Nanobody changes at the surface of a bacterial DUF3224 protein

The starting design is a nanobody (VHH) that lies across the strands and adjoining loops of its target, a bacterial DUF3224 domain-containing protein. Every structure and outcome here is a model's prediction rather than an experimental finding.

Target sequence: MFANGTFKVDLTPQQDAACPAGRMLINKIYLGDIQGQGSGQMISKRLDNGVAVYYAIEEFLGSVKGKNGGFTLVHQGYMSKDSQSLEISILEGSGNGELQAISGTMRIIQDANGHSYELSFKL

Starting nanobody: QVQLVESGGGLVQAEGSLRLSCLVSGDLFGYGYLGWYRQAPGKQREFVARIFGDTSTDYADSVRGRFTISKDNSKKTLYLQMGSLQPEDTAVYYCRLYFPPGYWGQGTQVTVSS

Numbering runs sequentially along each chain, without an antibody scheme. In CDR1, L28 and Y31 cover a patch formed by the target's L11, P13 and M24, while Y33 lies against its R46, G50 and M79. CDR2 meets the target's loops at G50 and K81. CDR3 sets Y98 on target M79 and F99 among target L11, M24 and M42, then runs past target H115. Each variant is built on and compared with the template, meaning the best design so far, and only changes that improve on it are kept.

1. With F52→Y/S56→N, computed binding goes down sharply. In the template, binder F52 rests on target G50 and K81, and binder S56 only grazes target D48. The variant cannot be placed reliably on the target, so there are no new contacts to explain the loss, and neither change can be singled out.

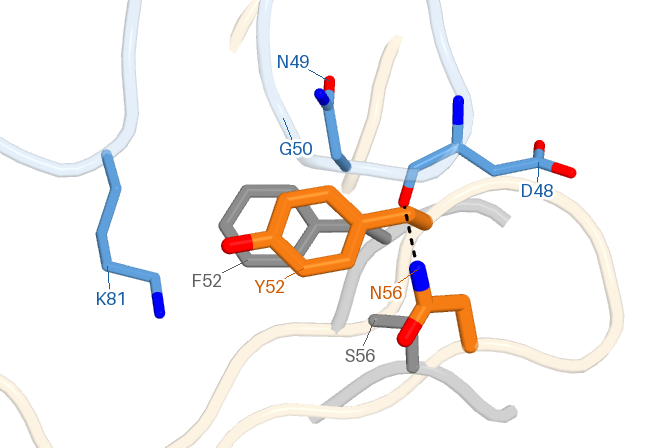
F52→Y/S56→N near target D48, N49, G50 and K81, with old side chains in gray, new ones in orange and target residues in blue. These views use one predicted model apiece and draw its polar contacts as dashes; a bond that most other predictions lack is treated as absent in the text.

2. S56→N/Y98→R is expected to help. Binder Y98 simply leaned on target M79; arginine keeps that contact and adds hydrogen bonds to target Q84 and the backbone of S80, K81 and S83. Binder N56 also bonds to the backbone of target D48. Arginine's spread of donors plausibly suits a loop offering backbone carbonyls, though the two changes share the credit. This variant becomes the template.

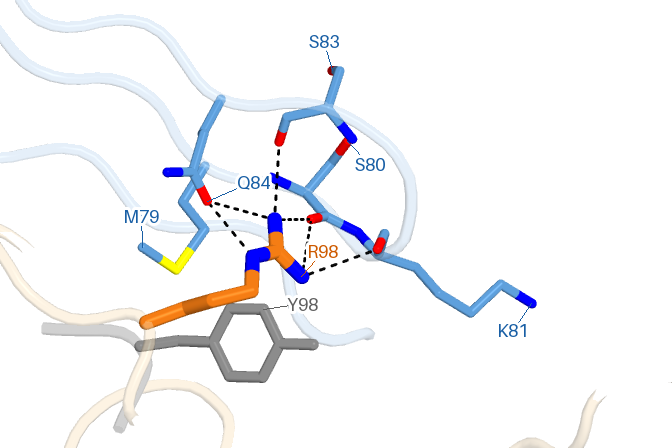
Y98→R beside target M79, S80, K81, S83 and Q84.

3. R96→W/G102→S is computed to be strongly unfavorable. Binder R96 sits at the fringe of target Q84 and Q110, and the backbone of binder G102 hydrogen-bonds to target H115. No dependable arrangement emerges for the variant. Added bulk at either position might disturb how CDR3 lies, but that is conjecture.

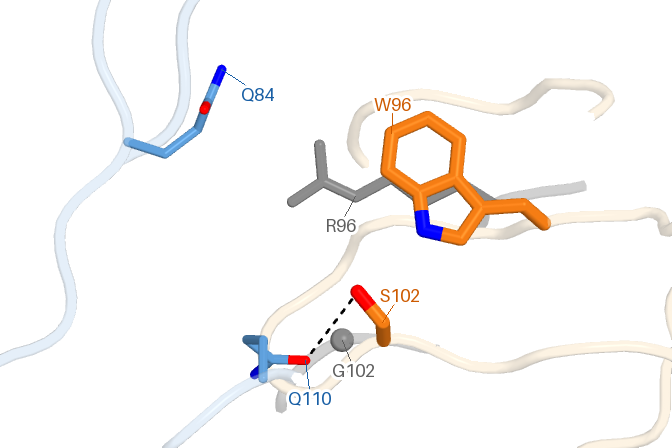
R96→W/G102→S with target Q84 and Q110.

4. Computed binding falls steeply for Y33→R/N56→S. The binder's tyrosine lies against target G50, M79, S80 and K81 and bonds to the backbone there, while its asparagine bonds to the backbone of target D48. The variant has no settled position. Since the starting design docks with serine at 56, losing the aromatic ring is the likelier cause.

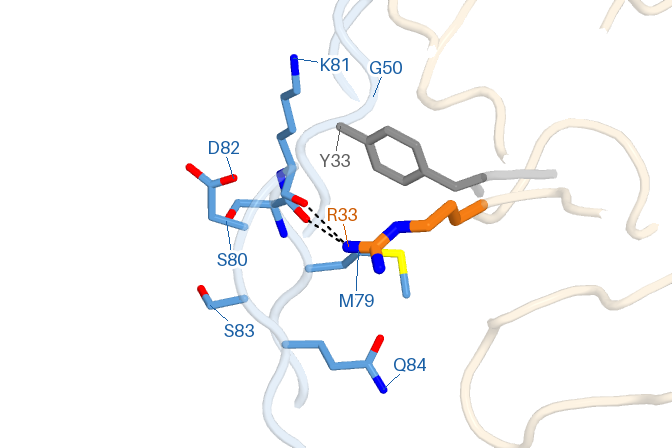
Y33→R among target G50 and the stretch from M79 to Q84.

5. Y31→S/F52→L is expected to hurt badly. Binder S31 makes a backbone hydrogen bond to target R46 but gives up the ring's contact with target P13 and M24. Binder L52 still touches target R46 and G50, as phenylalanine did. That points toward the uncovered nonpolar patch, although the leucine may contribute.

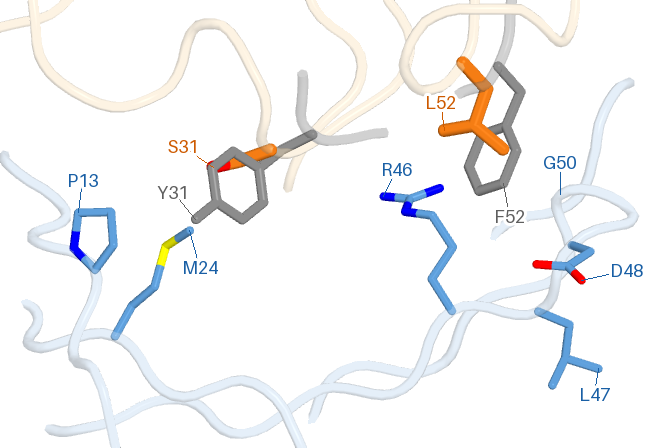
Y31→S/F52→L with target P13, M24, R46 and G50.

6. For R98→I/F99→Y, computed binding drops a long way. Isoleucine cannot supply the side-chain hydrogen bonds that binder R98 makes along target S80 to Q84. Tyrosine would bring a hydroxyl into the largely nonpolar seat of binder F99, formed by target L11, M24, M42 and Y54. Either could be costly, but the modelled complex is too uncertain to say.

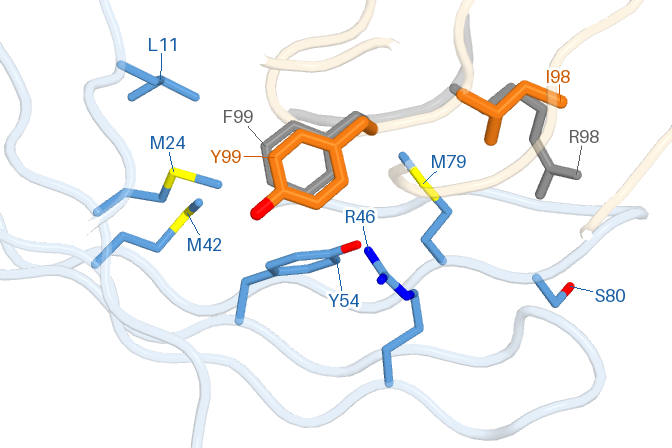
R98→I/F99→Y with target L11, M24, M42, Y54, M79 and S80.

7. F99→M/P101→A is computed to be unfavorable. Of the phenylalanine's partners, binder M99 keeps only target M24. Binder A101 gains backbone hydrogen bonds to target Q110 and H115 but loses the proline's fit against target F7, V9, I108 and H115. The new bonds apparently do not repay the lost nonpolar contact.

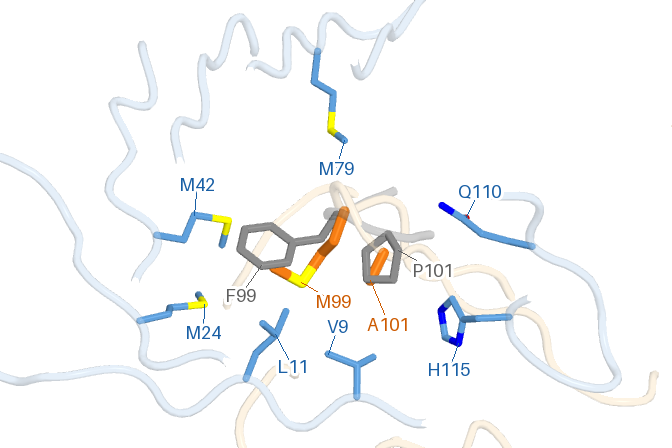
F99→M/P101→A with target V9, L11, M24, M42, Q110 and H115.

8. Y33→K/R98→E/Y103→N sends computed binding far down. The binder loses the rings that lie on target M79 and H115, and an acid replaces the arginine that donates hydrogen bonds to the target backbone around K81. A carboxylate should suit those carbonyls poorly, but without a credible complex the effects cannot be separated.

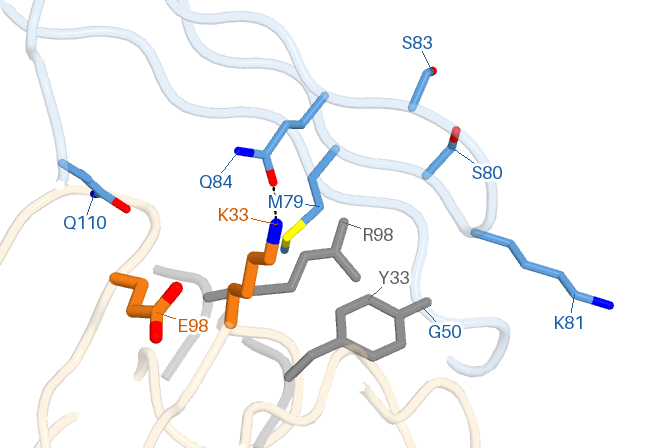
Y33→K/R98→E near target G50, M79, S80, K81, S83 and Q84.

9. With F52→Y/T57→I, computed binding goes up. Binder Y52 stays on target G50, trades contact with target R46 for D48, and hydrogen-bonds to the backbone of target L47. Binder D58 gains a salt bridge to target K81, while binder N56 loses its bond and I57 has no lasting target contact. The hydroxyl is a tempting explanation, yet the same tyrosine appears in variant 1, so any benefit seems to depend on binder R98 or I57. Both changes join the template.

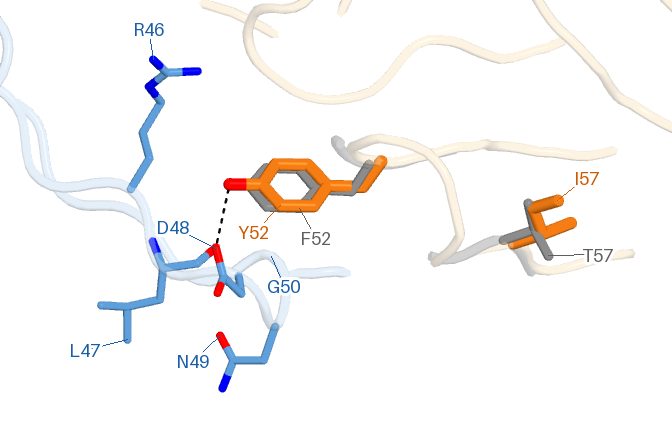
F52→Y/T57→I beside the target stretch from R46 to G50.

10. L28→Y/G30→W is expected to hurt severely. Binder L28 spans target L11 and M24; tyrosine stays on L11 and bonds to its backbone but leaves M24. Binder G30 brushes target R46, whereas tryptophan finds no consistent partner. This part of CDR1 may need the leucine's fit, the glycine's flexibility, or both.

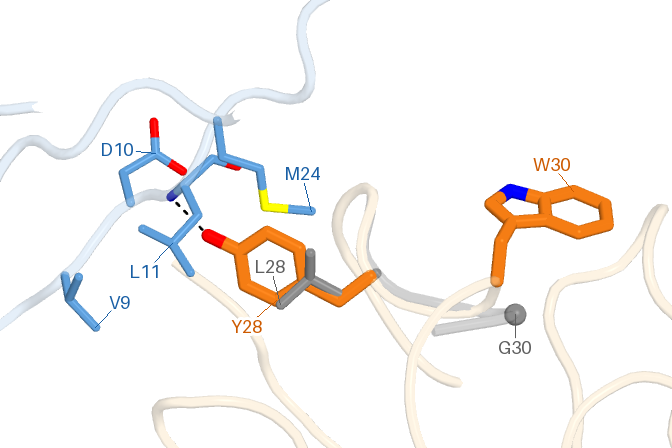
L28→Y/G30→W with target V9, D10, L11 and M24.

11. Computed binding goes down with R50→D/G102→R. Binder R50 lies along target K81, bonds to its backbone and forms a salt bridge with target D82. Aspartate does none of this, and its charge is ill suited to an acidic neighbor. Binder R102 adds contact and a backbone bond with target Q110, but binder W104 loses its own contact there, so that may be little more than a trade.

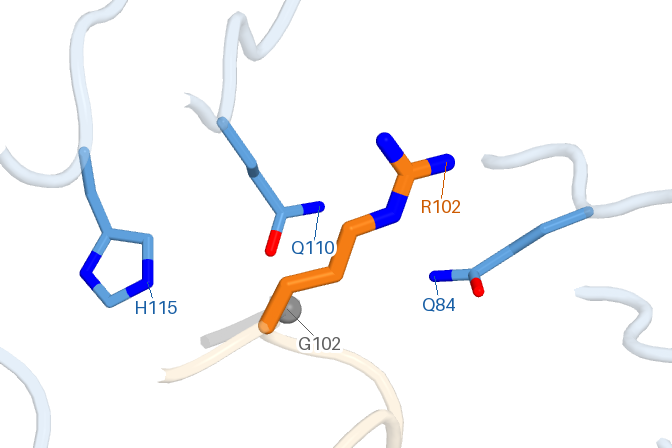
G102→R with target Q84, Q110 and H115.

12. Y33→W/N56→L/P100→A is computed to be favorable. Binder W33 retains the tyrosine's contact with target G50, M79 and K81 and its bond to the G50 backbone. Binder L56 settles against target N49, which asparagine only skimmed, and binder A100 reaches target M42 as well as Y54. Binder F99 shifts from target L11 and Y54 toward R46. A closer overall fit is a reasonable reading, though no single change can claim it. All three pass into the template.

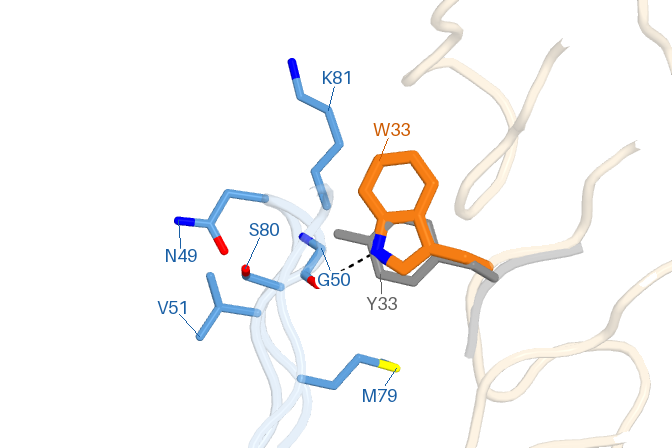
Y33→W among target N49, G50, V51, M79, S80 and K81.

13. W33→R/R98→N lowers computed binding drastically. The changes remove the binder's ring between target G50 and M79 and shorten the side chain that reaches the target backbone at S80, K81 and S83. As in variants 4, 6 and 8, no trustworthy placement results, which suggests that an arginine at binder position 33 cannot stand in for the one at 98.

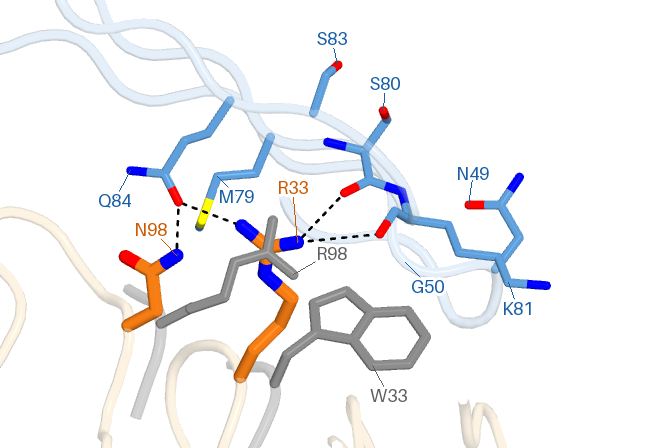
W33→R/R98→N with target G50, M79, S80, K81, S83 and Q84.

14. R50→N/R96→M/G102→K is computed to be highly unfavorable. Binder N50 hardly reaches target K81 and has no salt bridge to target D82, and binder M96 drops the arginine's hydrogen bond to target Q110. Binder K102 picks up Q110, but binder R98 and P101 lose their bonds to target Q84. The cost probably reflects weakened polar contacts in several places.

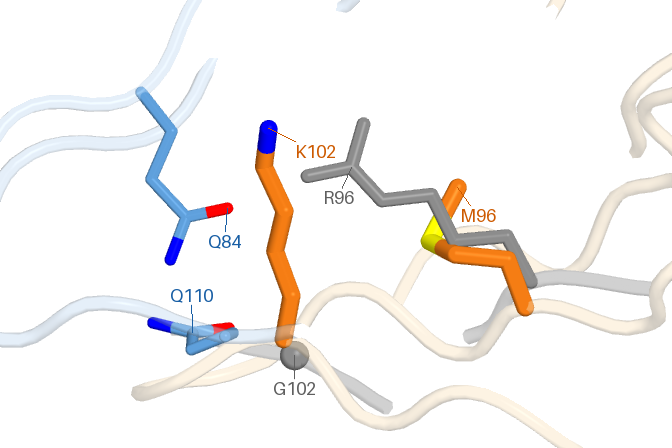
R96→M/G102→K beside target Q84 and Q110.

15. R50→K/G102→H is expected to hurt. Binder K50 reproduces the arginine's contacts with target K81 and D82. Binder H102 engages target Q84 and Q110, while neighboring P101 loses its backbone bond to target Q84 and its contact with target L86. The histidine may therefore displace CDR3, although a subtler cost from lysine cannot be excluded.

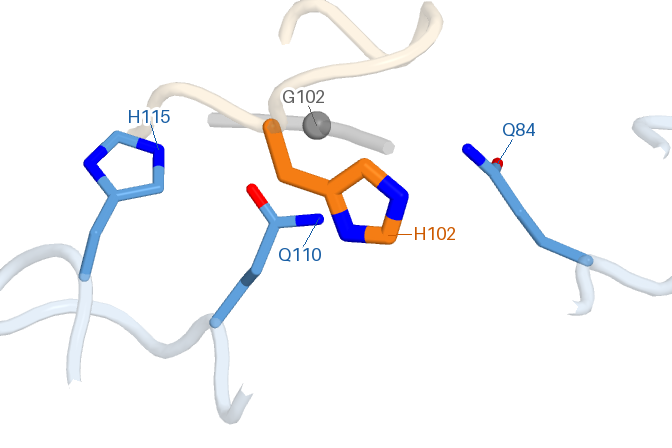
G102→H with target Q84, Q110 and H115.

16. Under Y31→R/R50→K/R96→F, computed binding plunges. Binder Y31 covers target P13, M24 and R46, so arginine would put a positive charge on a partly nonpolar patch beside another arginine. Phenylalanine also cannot make the side-chain bond from binder R96 to target Q110. These are inferences from the template, since the variant's position is unresolved.

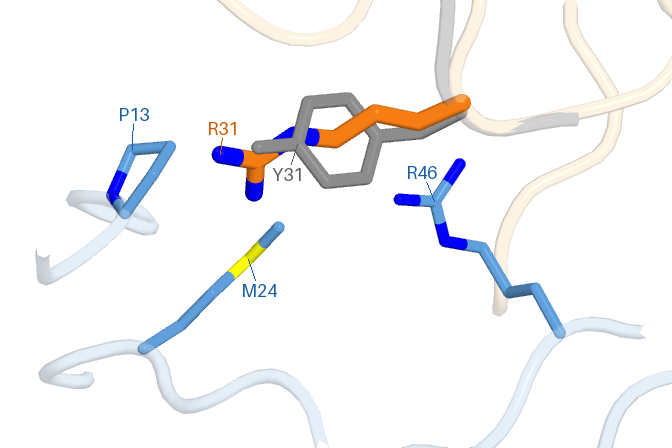
Y31→R near target P13, M24 and R46, with the variant laid onto the template's pose.

17. Y31→Q/G102→A is expected to hurt greatly. Binder Q31 keeps target M24 and hydrogen-bonds to target R46 but no longer covers target P13, and binder F99 also comes away from R46. Binder A102 keeps the backbone bond to target H115 and touches target Q110. As in variant 5, a polar contact seems a poor substitute for the ring, though the lost glycine may matter too.

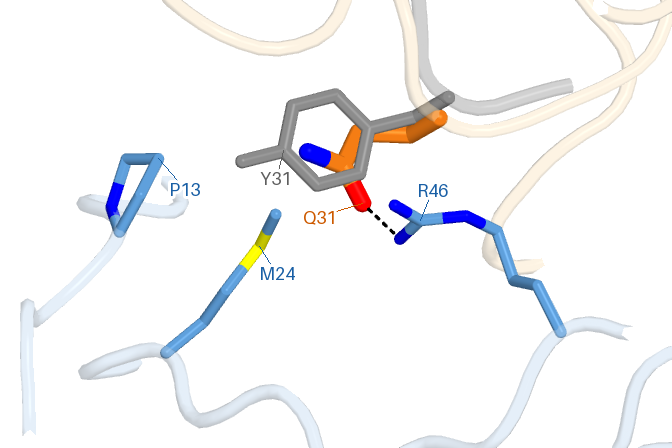
Y31→Q with target P13, M24 and R46.

The best design is variant 12, which carries Y33→W/F52→Y/S56→L/T57→I/Y98→R/P100→A relative to the start. Its computed binding is far above that of the starting design, and its interface is predicted with moderate confidence.

Final nanobody: QVQLVESGGGLVQAEGSLRLSCLVSGDLFGYGWLGWYRQAPGKQREFVARIYGDTLIDYADSVRGRFTISKDNSKKTLYLQMGSLQPEDTAVYYCRLRFAPGYWGQGTQVTVSS

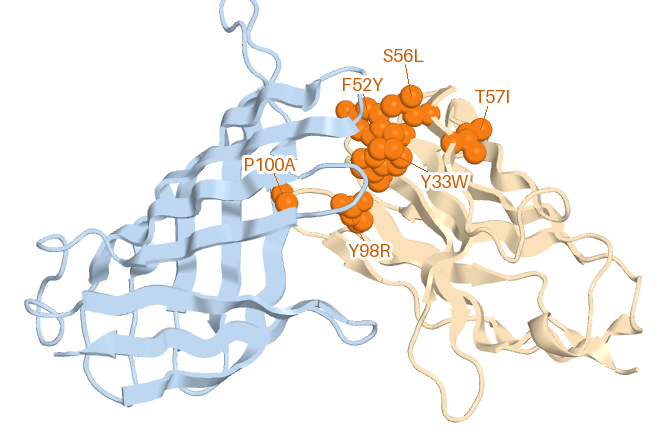
The whole final complex, with the target in pale blue, the binder in pale orange and side chains that differ from the start as orange spheres.

Against this target, the predictions favor a binder that grips the loops with hydrogen bonds and covers the strands with nonpolar side chains. At the target's M79 to Q84 stretch, that means arginine at binder position 98 to bond with the backbone, tryptophan or tyrosine at 33 to lie against target G50, M79 and K81, and a positive residue at 50, arginine in the best design, to pair with target D82. Along target L47 to G50, they favor binder Y52 and L56, accompanied by I57, whose role the contacts do not explain.

Over the strands, the favored binder keeps L28, Y31 and F99 on the surface formed by target L11, P13, M24 and M42, with a small A100 against target M42 and Y54. It also retains G30, R96, P101 and G102. Every variant with a side chain at binder position 102 has lower computed binding, even when it gains contacts.

The predictions argue against polar or charged replacements for the binder's rings at 31 and 33, short or acidic residues at 50 and 98, and added bulk at 28 and 30. Because every variant combines changes, these preferences are firmest where several variants agree.